# Reading a nanobody interface on an adenosine monophosphate-protein transferase

Target, adenosine monophosphate-protein transferase (possibly a single domain): MAPKLELDVVDITNPGGHNFILGHSHFIKTVEDLSEVMASASGGAKWGVAFCEASGDPKDEKMPGRKVRYDGNDEAMTDLAKTNALALGAGHTFVIFMEGMFPVAVLDSIKAVPEVCRVYCATANPVSVVVAKMGNDKKGIMGVMDGLCPVDFETDSDKEKRKAFLRMIGYKR

Starting nanobody: QVQLVESGGALVQPGGSLRLSCAASGFTYSFYKARWYRQAPGKEREWVAGMDTYGDTTSYEDSVKGRFTISRDDARNTVYLQMNSLKPEDTAVYYCNVESKGSYWGQGTQVTVSS

Backbone model:
Amino acid sequence: MAPKLELDVVDITNPGGHNFILGHSHFIKTVEDLSEVMASASGGAKWGVAFCEASGDPKDEKMPGRKVRYDGNDEAMTDLAKTNALALGAGHTFVIFMEGMFPVAVLDSIKAVPEVCRVYCATANPVSVVVAKMGNDKKGIMGVMDGLCPVDFETDSDKEKRKAFLRMIGYKR
Amino acid sequence: QVQLVESGGALVQPGGSLRLSCAASGFTYSFYKARWYRQAPGKEREWVAGMDTYGDTTSYEDSVKGRFTISRDDARNTVYLQMNSLKPEDTAVYYCNVESKGSYWGQGTQVTVSS
Repeated sequence: MAPKLELDVVDITNPGGHNFILGHSHFIKTVEDLSEVMASASGGAKWGVAFCEASGDPKDEKMPGRKVRYDGNDEAMTDLAKTNALALGAGHTFVIFMEGMFPVAVLDSIKAVPEVCRVYCATANPVSVVVAKMGNDKKGIMGVMDGLCPVDFETDSDKEKRKAFLRMIGYKR
Repeated sequence: QVQLVESGGALVQPGGSLRLSCAASGFTYSFYKARWYRQAPGKEREWVAGMDTYGDTTSYEDSVKGRFTISRDDARNTVYLQMNSLKPEDTAVYYCNVESKGSYWGQGTQVTVSS
């Protein structure tokens, strides 16, 4: 009998509109390495990291598994990461929430972490995650719907506005 | 340097209205997220309302929906919170948060809803 695959949509819970990074990684030391990136680069910004374990027995007294690992320098950012990681429920998923910085400041370093397999998105938009499910306990992220669809091509005036914006916020001189 | 100054906090009777202002200086007004938080005595600071970078999307905590409205005036570099149908439970210090390249907070303004 072929396994049944169902698709579901999980909305990221983000009432404050915070920036976050969603990705997939190996499992050995992902939270520790991601936390080190955030701690080294944050410059006083707030952050929280969560990671979904994908194997083991949660009731094992010595080496429990299938838990959400987490770390952070801020309770609110960490709670957002933990809650969303559990709601997604896809093994080996990591979630990083931040306040006071943009993902562009860390994204290269995150991608360079040896255990990081991919980044699905880095955004503060409303995000819906497309999740494939098999049975009651297997989930995989298929993709993300990051914000809204484009409606037209930019004009020359629009180009000038976005270039001025970069200078206004200091990412270009 | 960015500075935020909240004003408009007052003592008001239940059912009354109040408008809070958050004036920014040293801030580039065209691109920022704005949020209001509040903190009642002995409680943790809680998010109340938010507005996206361009002011197109607003969001509210469930207990204030329909009563509070966040808005902004980019020409005056000011964010507002219009509070209607105030209840004693709304009593708190209200804080403005603005996020762009960094995250900035004001010192807060006291709102007291009491007979």

The site combines a helical patch of the target (Phe165, Met168, Ile169) with nearby Phe102, Gly170 and Tyr171, the Glu99–Gly100 stretch and a loop around Gly16. The nanobody meets it mainly through its CDR1 and CDR3 loops.

Structures and effects on binding alike come from computation, not experiment. Numbering is sequential along each chain, with no antibody scheme. Each variant is compared with the current lead, initially the starting nanobody.

## CDR3 and its CDR1 neighbours

Does Ser30Gly/Ser100Asn/Lys101Pro make a better or a worse binder?

Result: A worse one, by prediction. In the lead, binder Lys101 hydrogen-bonds to the backbone of target Ile169 and Gly170 and rests against Tyr171. Proline cannot donate hydrogen bonds, and glycine removes the side chain touching target Met168. The variant has no reliable pose, so its new contacts are unknown.

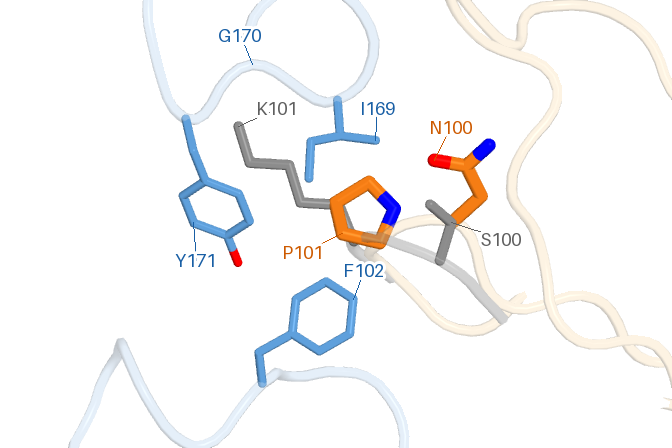
Lys101Pro and Ser100Asn near target Phe102, Ile169 and Tyr171, with old side chains gray, new ones orange and target residues blue. Each close-up shows one of several predicted models, with close polar atoms joined by dashes; only those that persist from model to model count as bonds in the text.

Is Thr28Val/Lys101Asp bad news for binding?

Result: Yes, it is predicted to be. Binder Thr28 only grazes target Met168, so suspicion falls on Asp101, a short, negative side chain ill suited to backbone carbonyls. No dependable pose is available to check this.

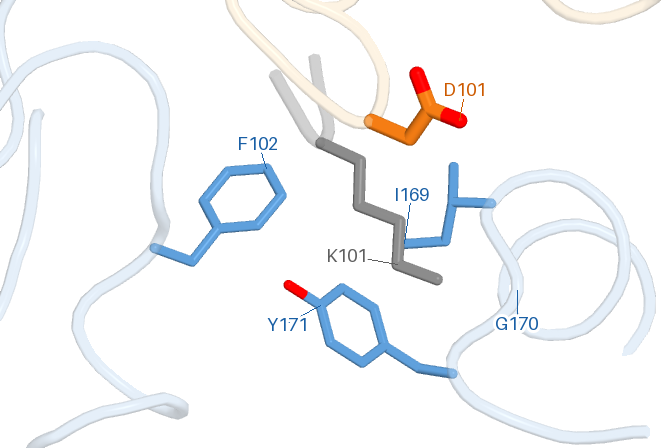
Lys101Asp beside target Ile169, Gly170 and Tyr171.

Should Ser30Ile/Lys33Leu/Ser103Asp keep, gain or lose binding?

Result: It is expected to lose binding. Leucine cannot reproduce binder Lys33's hydrogen bond to the target's Gly17 backbone. Aspartate puts a negative charge where binder Ser103 bonded to target Glu99, also negative. Either could explain why the complex is poorly defined.

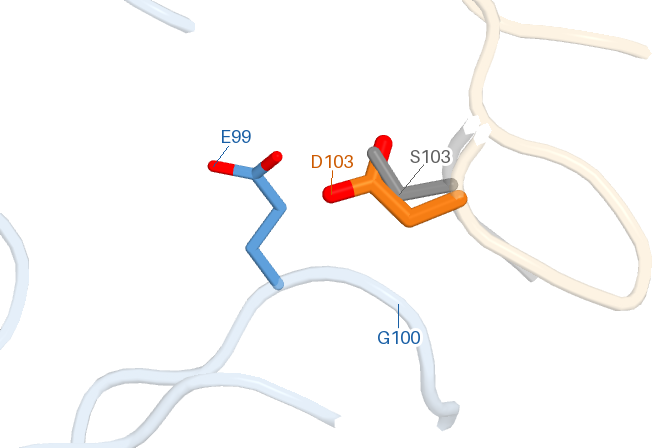
Ser103Asp beside target Glu99 and Gly100.

Does Arg35Gln/Lys101Arg/Ser103Arg affect binding?

Result: It seems to: predicted binding weakens. Binder Arg35 lies against target Gly16 and bonds to its backbone, which shorter glutamine may not reach. Arginine suits the carbonyls and carboxylate facing binder positions 101 and 103 in principle, but no convincing pose emerges.

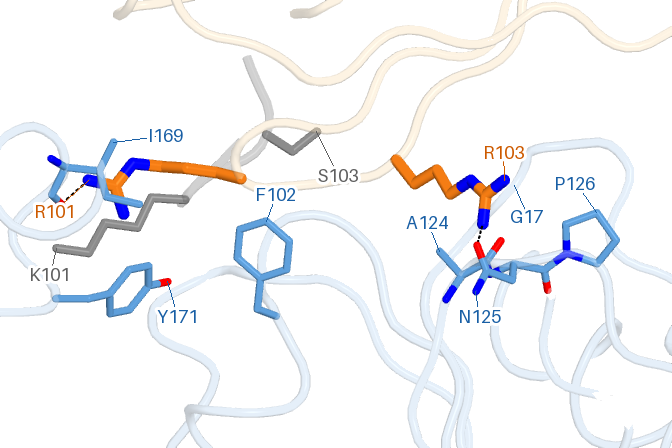
Lys101Arg and Ser103Arg, with target Phe102, Ile169 and Tyr171 among the residues drawn.

Is the Phe31Tyr/Thr53Val/Lys101Pro variant a better or a worse binder?

Result: Worse in the model, with its placement uncertain. Binder Phe31 nestles among target Phe102, Phe165 and Ile169, oily surroundings that may not welcome a hydroxyl. Binder Thr53 had no stable contact to lose, while proline again removes Lys101's hydrogen bonds.

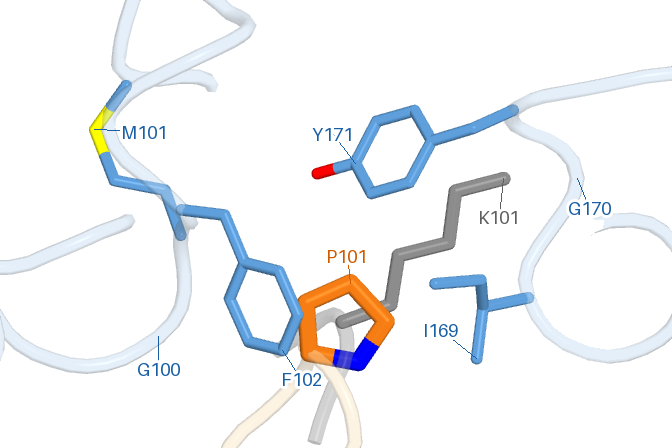
Lys101Pro near target Ile169, Gly170 and Tyr171.

Does Ser100Lys/Gly102Asn/Ser103Ile spell trouble for binding?

Result: Yes, computed binding falls. Isoleucine lacks the hydroxyl that binder Ser103 offers target Glu99, and lysine brings charge near hydrophobic target Phe102. Without a trustworthy pose, both explanations remain inferences.

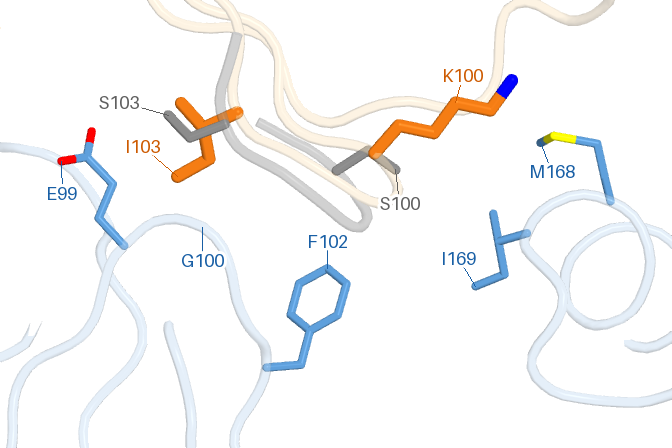
Ser103Ile and Ser100Lys near target Glu99 and Phe102.

Is Ser100Thr/Lys101Arg/Gly102Phe expected to keep, gain or lose binding?

Result: A loss is predicted. The first two edits are conservative, but binder Gly102 brushes target Gly100, where a ring may not fit. The model settles on no clear arrangement, leaving the cause open.

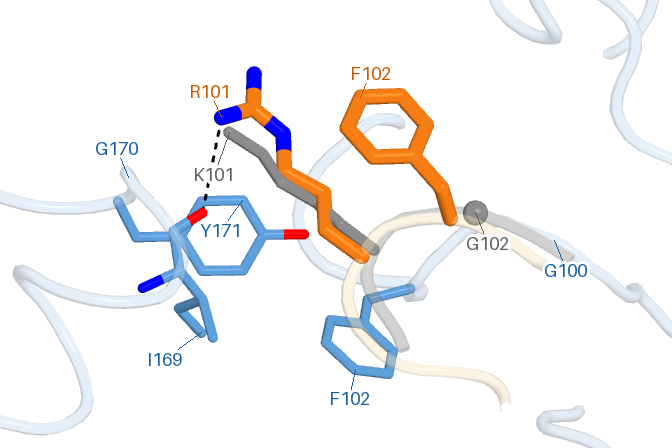
Lys101Arg and Gly102Phe near target Gly100, Ile169 and Tyr171.

Does Thr28Val/Ser100Ile/Ser103Gly change how the nanobody binds?

Result: Apparently so: modelled binding weakens, and the pose is unresolved. Binder Thr28 and Ser100 hardly touched the target, making the removal of Ser103's hydroxyl from beside target Glu99 the clearest chemical cost.

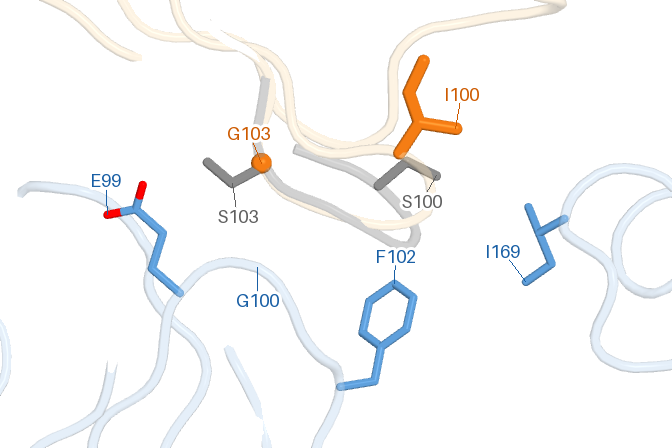
Ser103Gly and Ser100Ile near target Glu99 and Phe102.

## Around the target's helical patch

Does Ser30Val/Tyr54Phe make the binder better or worse?

Result: Better, by prediction. Binder Tyr54 had no lasting contact, whereas Phe54 packs against target Phe165, plausibly because a ring without a hydroxyl suits this oily surface. Binder Thr53 also reaches target Phe165. Position 30 lets go of target Met168, which binder Phe31 picks up, and Lys101 leaves target Tyr171. Both edits carry forward into the new lead.

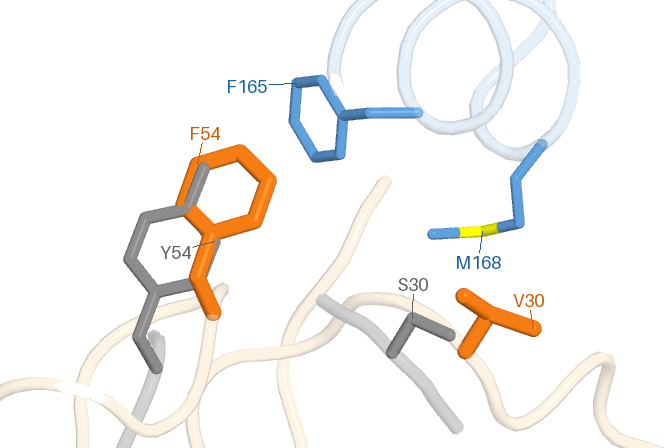
Ser30Val and Tyr54Phe beside target Phe165 and Met168.

Is Val30Pro/Lys101Pro/Gly102Pro bad news for the interface?

Result: Yes, predicted binding drops sharply. These binder positions touch the target lightly at most in the current lead, so lost contacts explain little. Consecutive prolines may distort CDR3, though there is no credible pose to inspect.

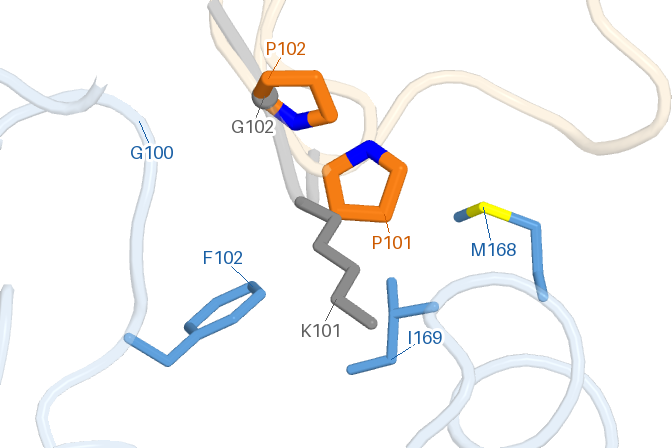
Lys101Pro and Gly102Pro near target Gly100 and Ile169.

Will Tyr32Leu/Lys33Tyr keep, gain or lose binding?

Result: It is expected to lose a great deal, and its position on the target is unclear. A bulky ring replaces the flexible binder lysine that bonds to target Gly17. Binder Tyr32 has no consistent target contact but might support CDR1's shape.

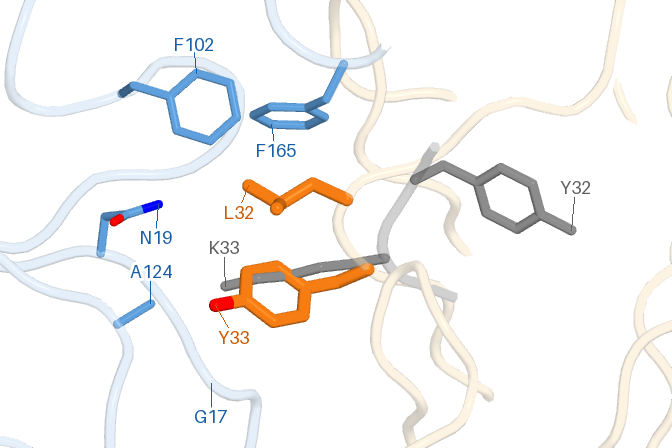
Lys33Tyr and Tyr32Leu, with target Gly17, Asn19 and Phe102.

Does Phe31Leu/Asn97Val/Ser103Ile have any effect on binding?

Result: It seems to: computed binding is far weaker, with no well-defined complex. Leucine keeps binder position 31 hydrophobic opposite target Phe165 and Met168. The other edits strip polar groups from beside target Glu99, including Ser103's hydrogen bond, which may be the greater cost.

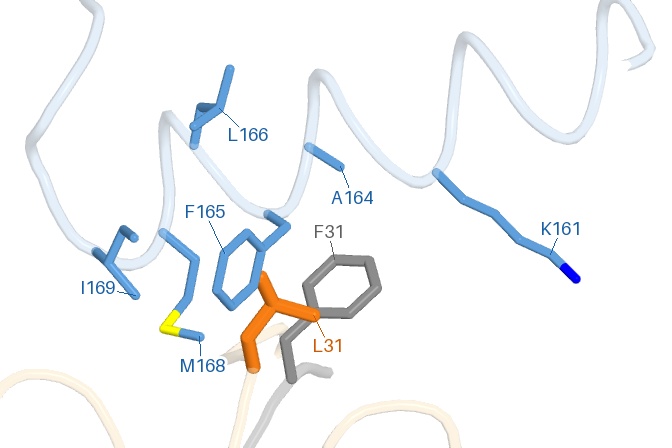
Phe31Leu beside target Phe165, Met168 and Ile169.

Is Val30Gly/Phe31Ile/Thr53Tyr a better or a worse binder?

Result: A better one in the prediction. Binder Ile31 keeps the packing on target Phe165 and Met168, so a ring is not essential there. Binder Tyr53 spans target Phe102 and Phe165, where threonine reached only Phe165, a likely source of the gain. Position 30 still makes no steady contact. This variant becomes the current lead.

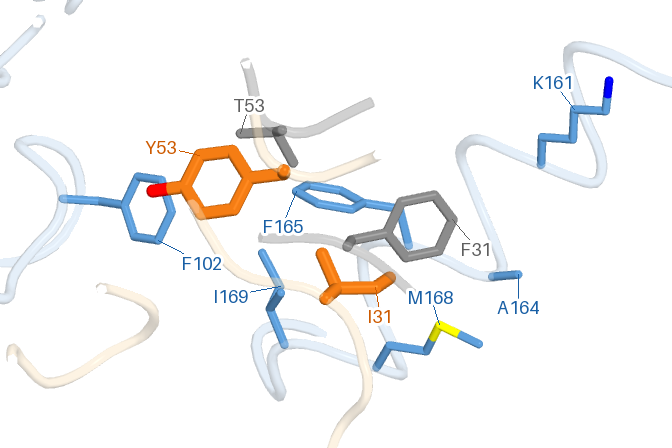
Phe31Ile and Thr53Tyr among target Phe102, Phe165 and Met168.

## From Met168 across to Glu99

Is Gly30Pro/Ile31Phe/Ser100Phe bad news for binding?

Result: No, it is predicted to be good news. Binder Pro30 meets target Met168, and the restored Phe31 covers target Phe102, Phe165 and Ile169. Binder Phe100 packs on target Phe102 and Ile169, where serine barely skimmed Phe102. Fuller burial of this hydrophobic patch probably helps, though no single edit can claim the credit.

Hydrogen bonds appear too: binder Tyr53 gives up target Phe165 and bonds to Asn19, while binder Lys101 and Gly102 bond to the backbone of target Ile169 and Gly100, respectively. All three edits join the current lead.

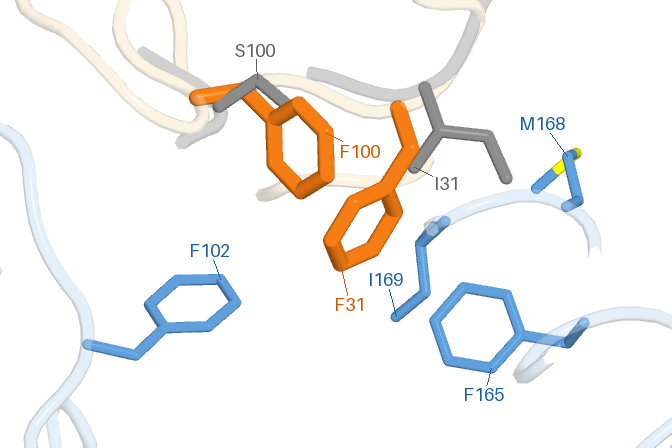
Ile31Phe and Ser100Phe among target Phe102, Phe165 and Ile169.

Should Pro30Met/Asn97His keep, gain or lose binding?

Result: The model expects a loss. Binder Met30 fails to hold proline's contact with target Met168. Binder His97 presses against target Glu99, which asparagine only brushed, but that extra contact evidently does not rescue the pair.

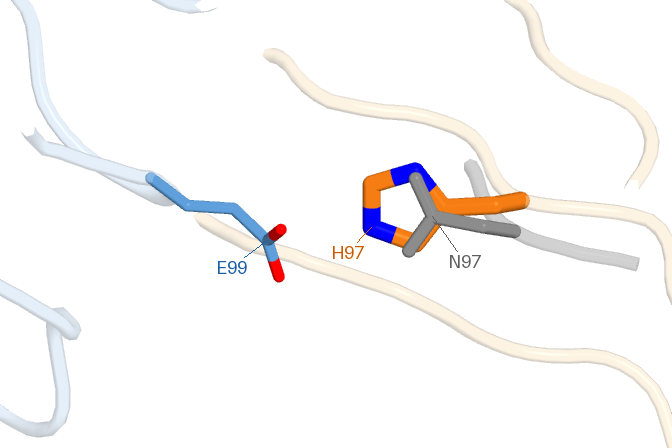
Asn97His beside target Glu99.

Does Phe100Ile/Lys101Tyr/Gly102Gln alter binding?

Result: It seems to: predicted binding weakens greatly, and the pose becomes unreliable. The binder gives up the ring against target Phe102 and Ile169, the lysine bonded to Ile169, and the glycine whose backbone pairs with target Gly100. Any of these could contribute.

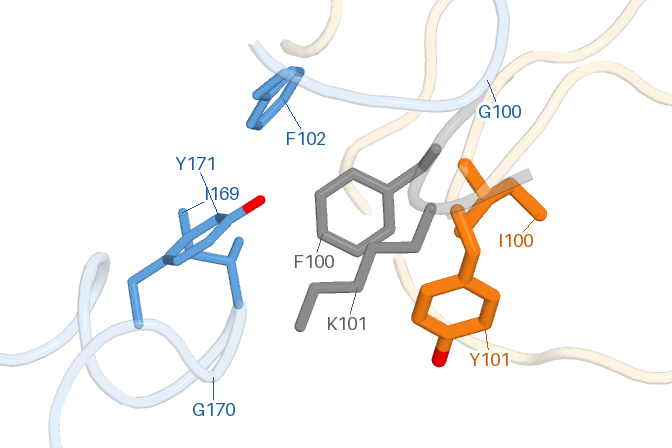
Lys101Tyr and Phe100Ile near target Phe102, Ile169 and Tyr171.

## What this target wants

The best design overall is the Gly30Pro/Ile31Phe/Ser100Phe variant: QVQLVESGGALVQPGGSLRLSCAASGFTYPFYKARWYRQAPGKEREWVAGMDYFGDTTSYEDSVKGRFTISRDDARNTVYLQMNSLKPEDTAVYYCNVEFKGSYWGQGTQVTVSS

Relative to the start, it carries Ser30Pro/Thr53Tyr/Tyr54Phe/Ser100Phe. It is predicted to bind far better, with moderate confidence in the modelled interface.

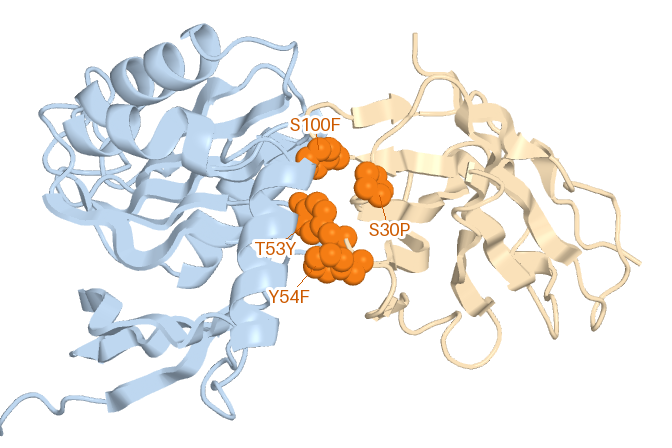
The final complex, with the target pale blue, the binder pale orange and side chains that differ from the start as orange spheres.

The predictions favor hydrophobic, largely aromatic cover for target Phe102, Phe165 and Ile169, supplied by binder Phe31, Tyr53, Phe54 and Phe100, with compact Pro30 against target Met168. Tyr53 also offers a polar tip to target Asn19.

Around that core, they favor keeping the original hydrogen-bonding partners. Binder Lys33, Arg35 and Trp47 hold the backbone of the target's Pro15–Gly17 loop, and Lys101 holds that of target Ile169. Binder Glu99 and Gly102 bond to the backbone of target Gly100, while binder Ser103 and Trp105 bond to target Glu99.

Every variant that replaced binder Lys33, Arg35, Lys101, Gly102 or Ser103 fared worse, although each carried several edits, so individual blame is uncertain. On that evidence, the predictions argue against prolines or bulky rings at binder positions 101 and 102, and against trading away the small hydroxyl side chain at 103.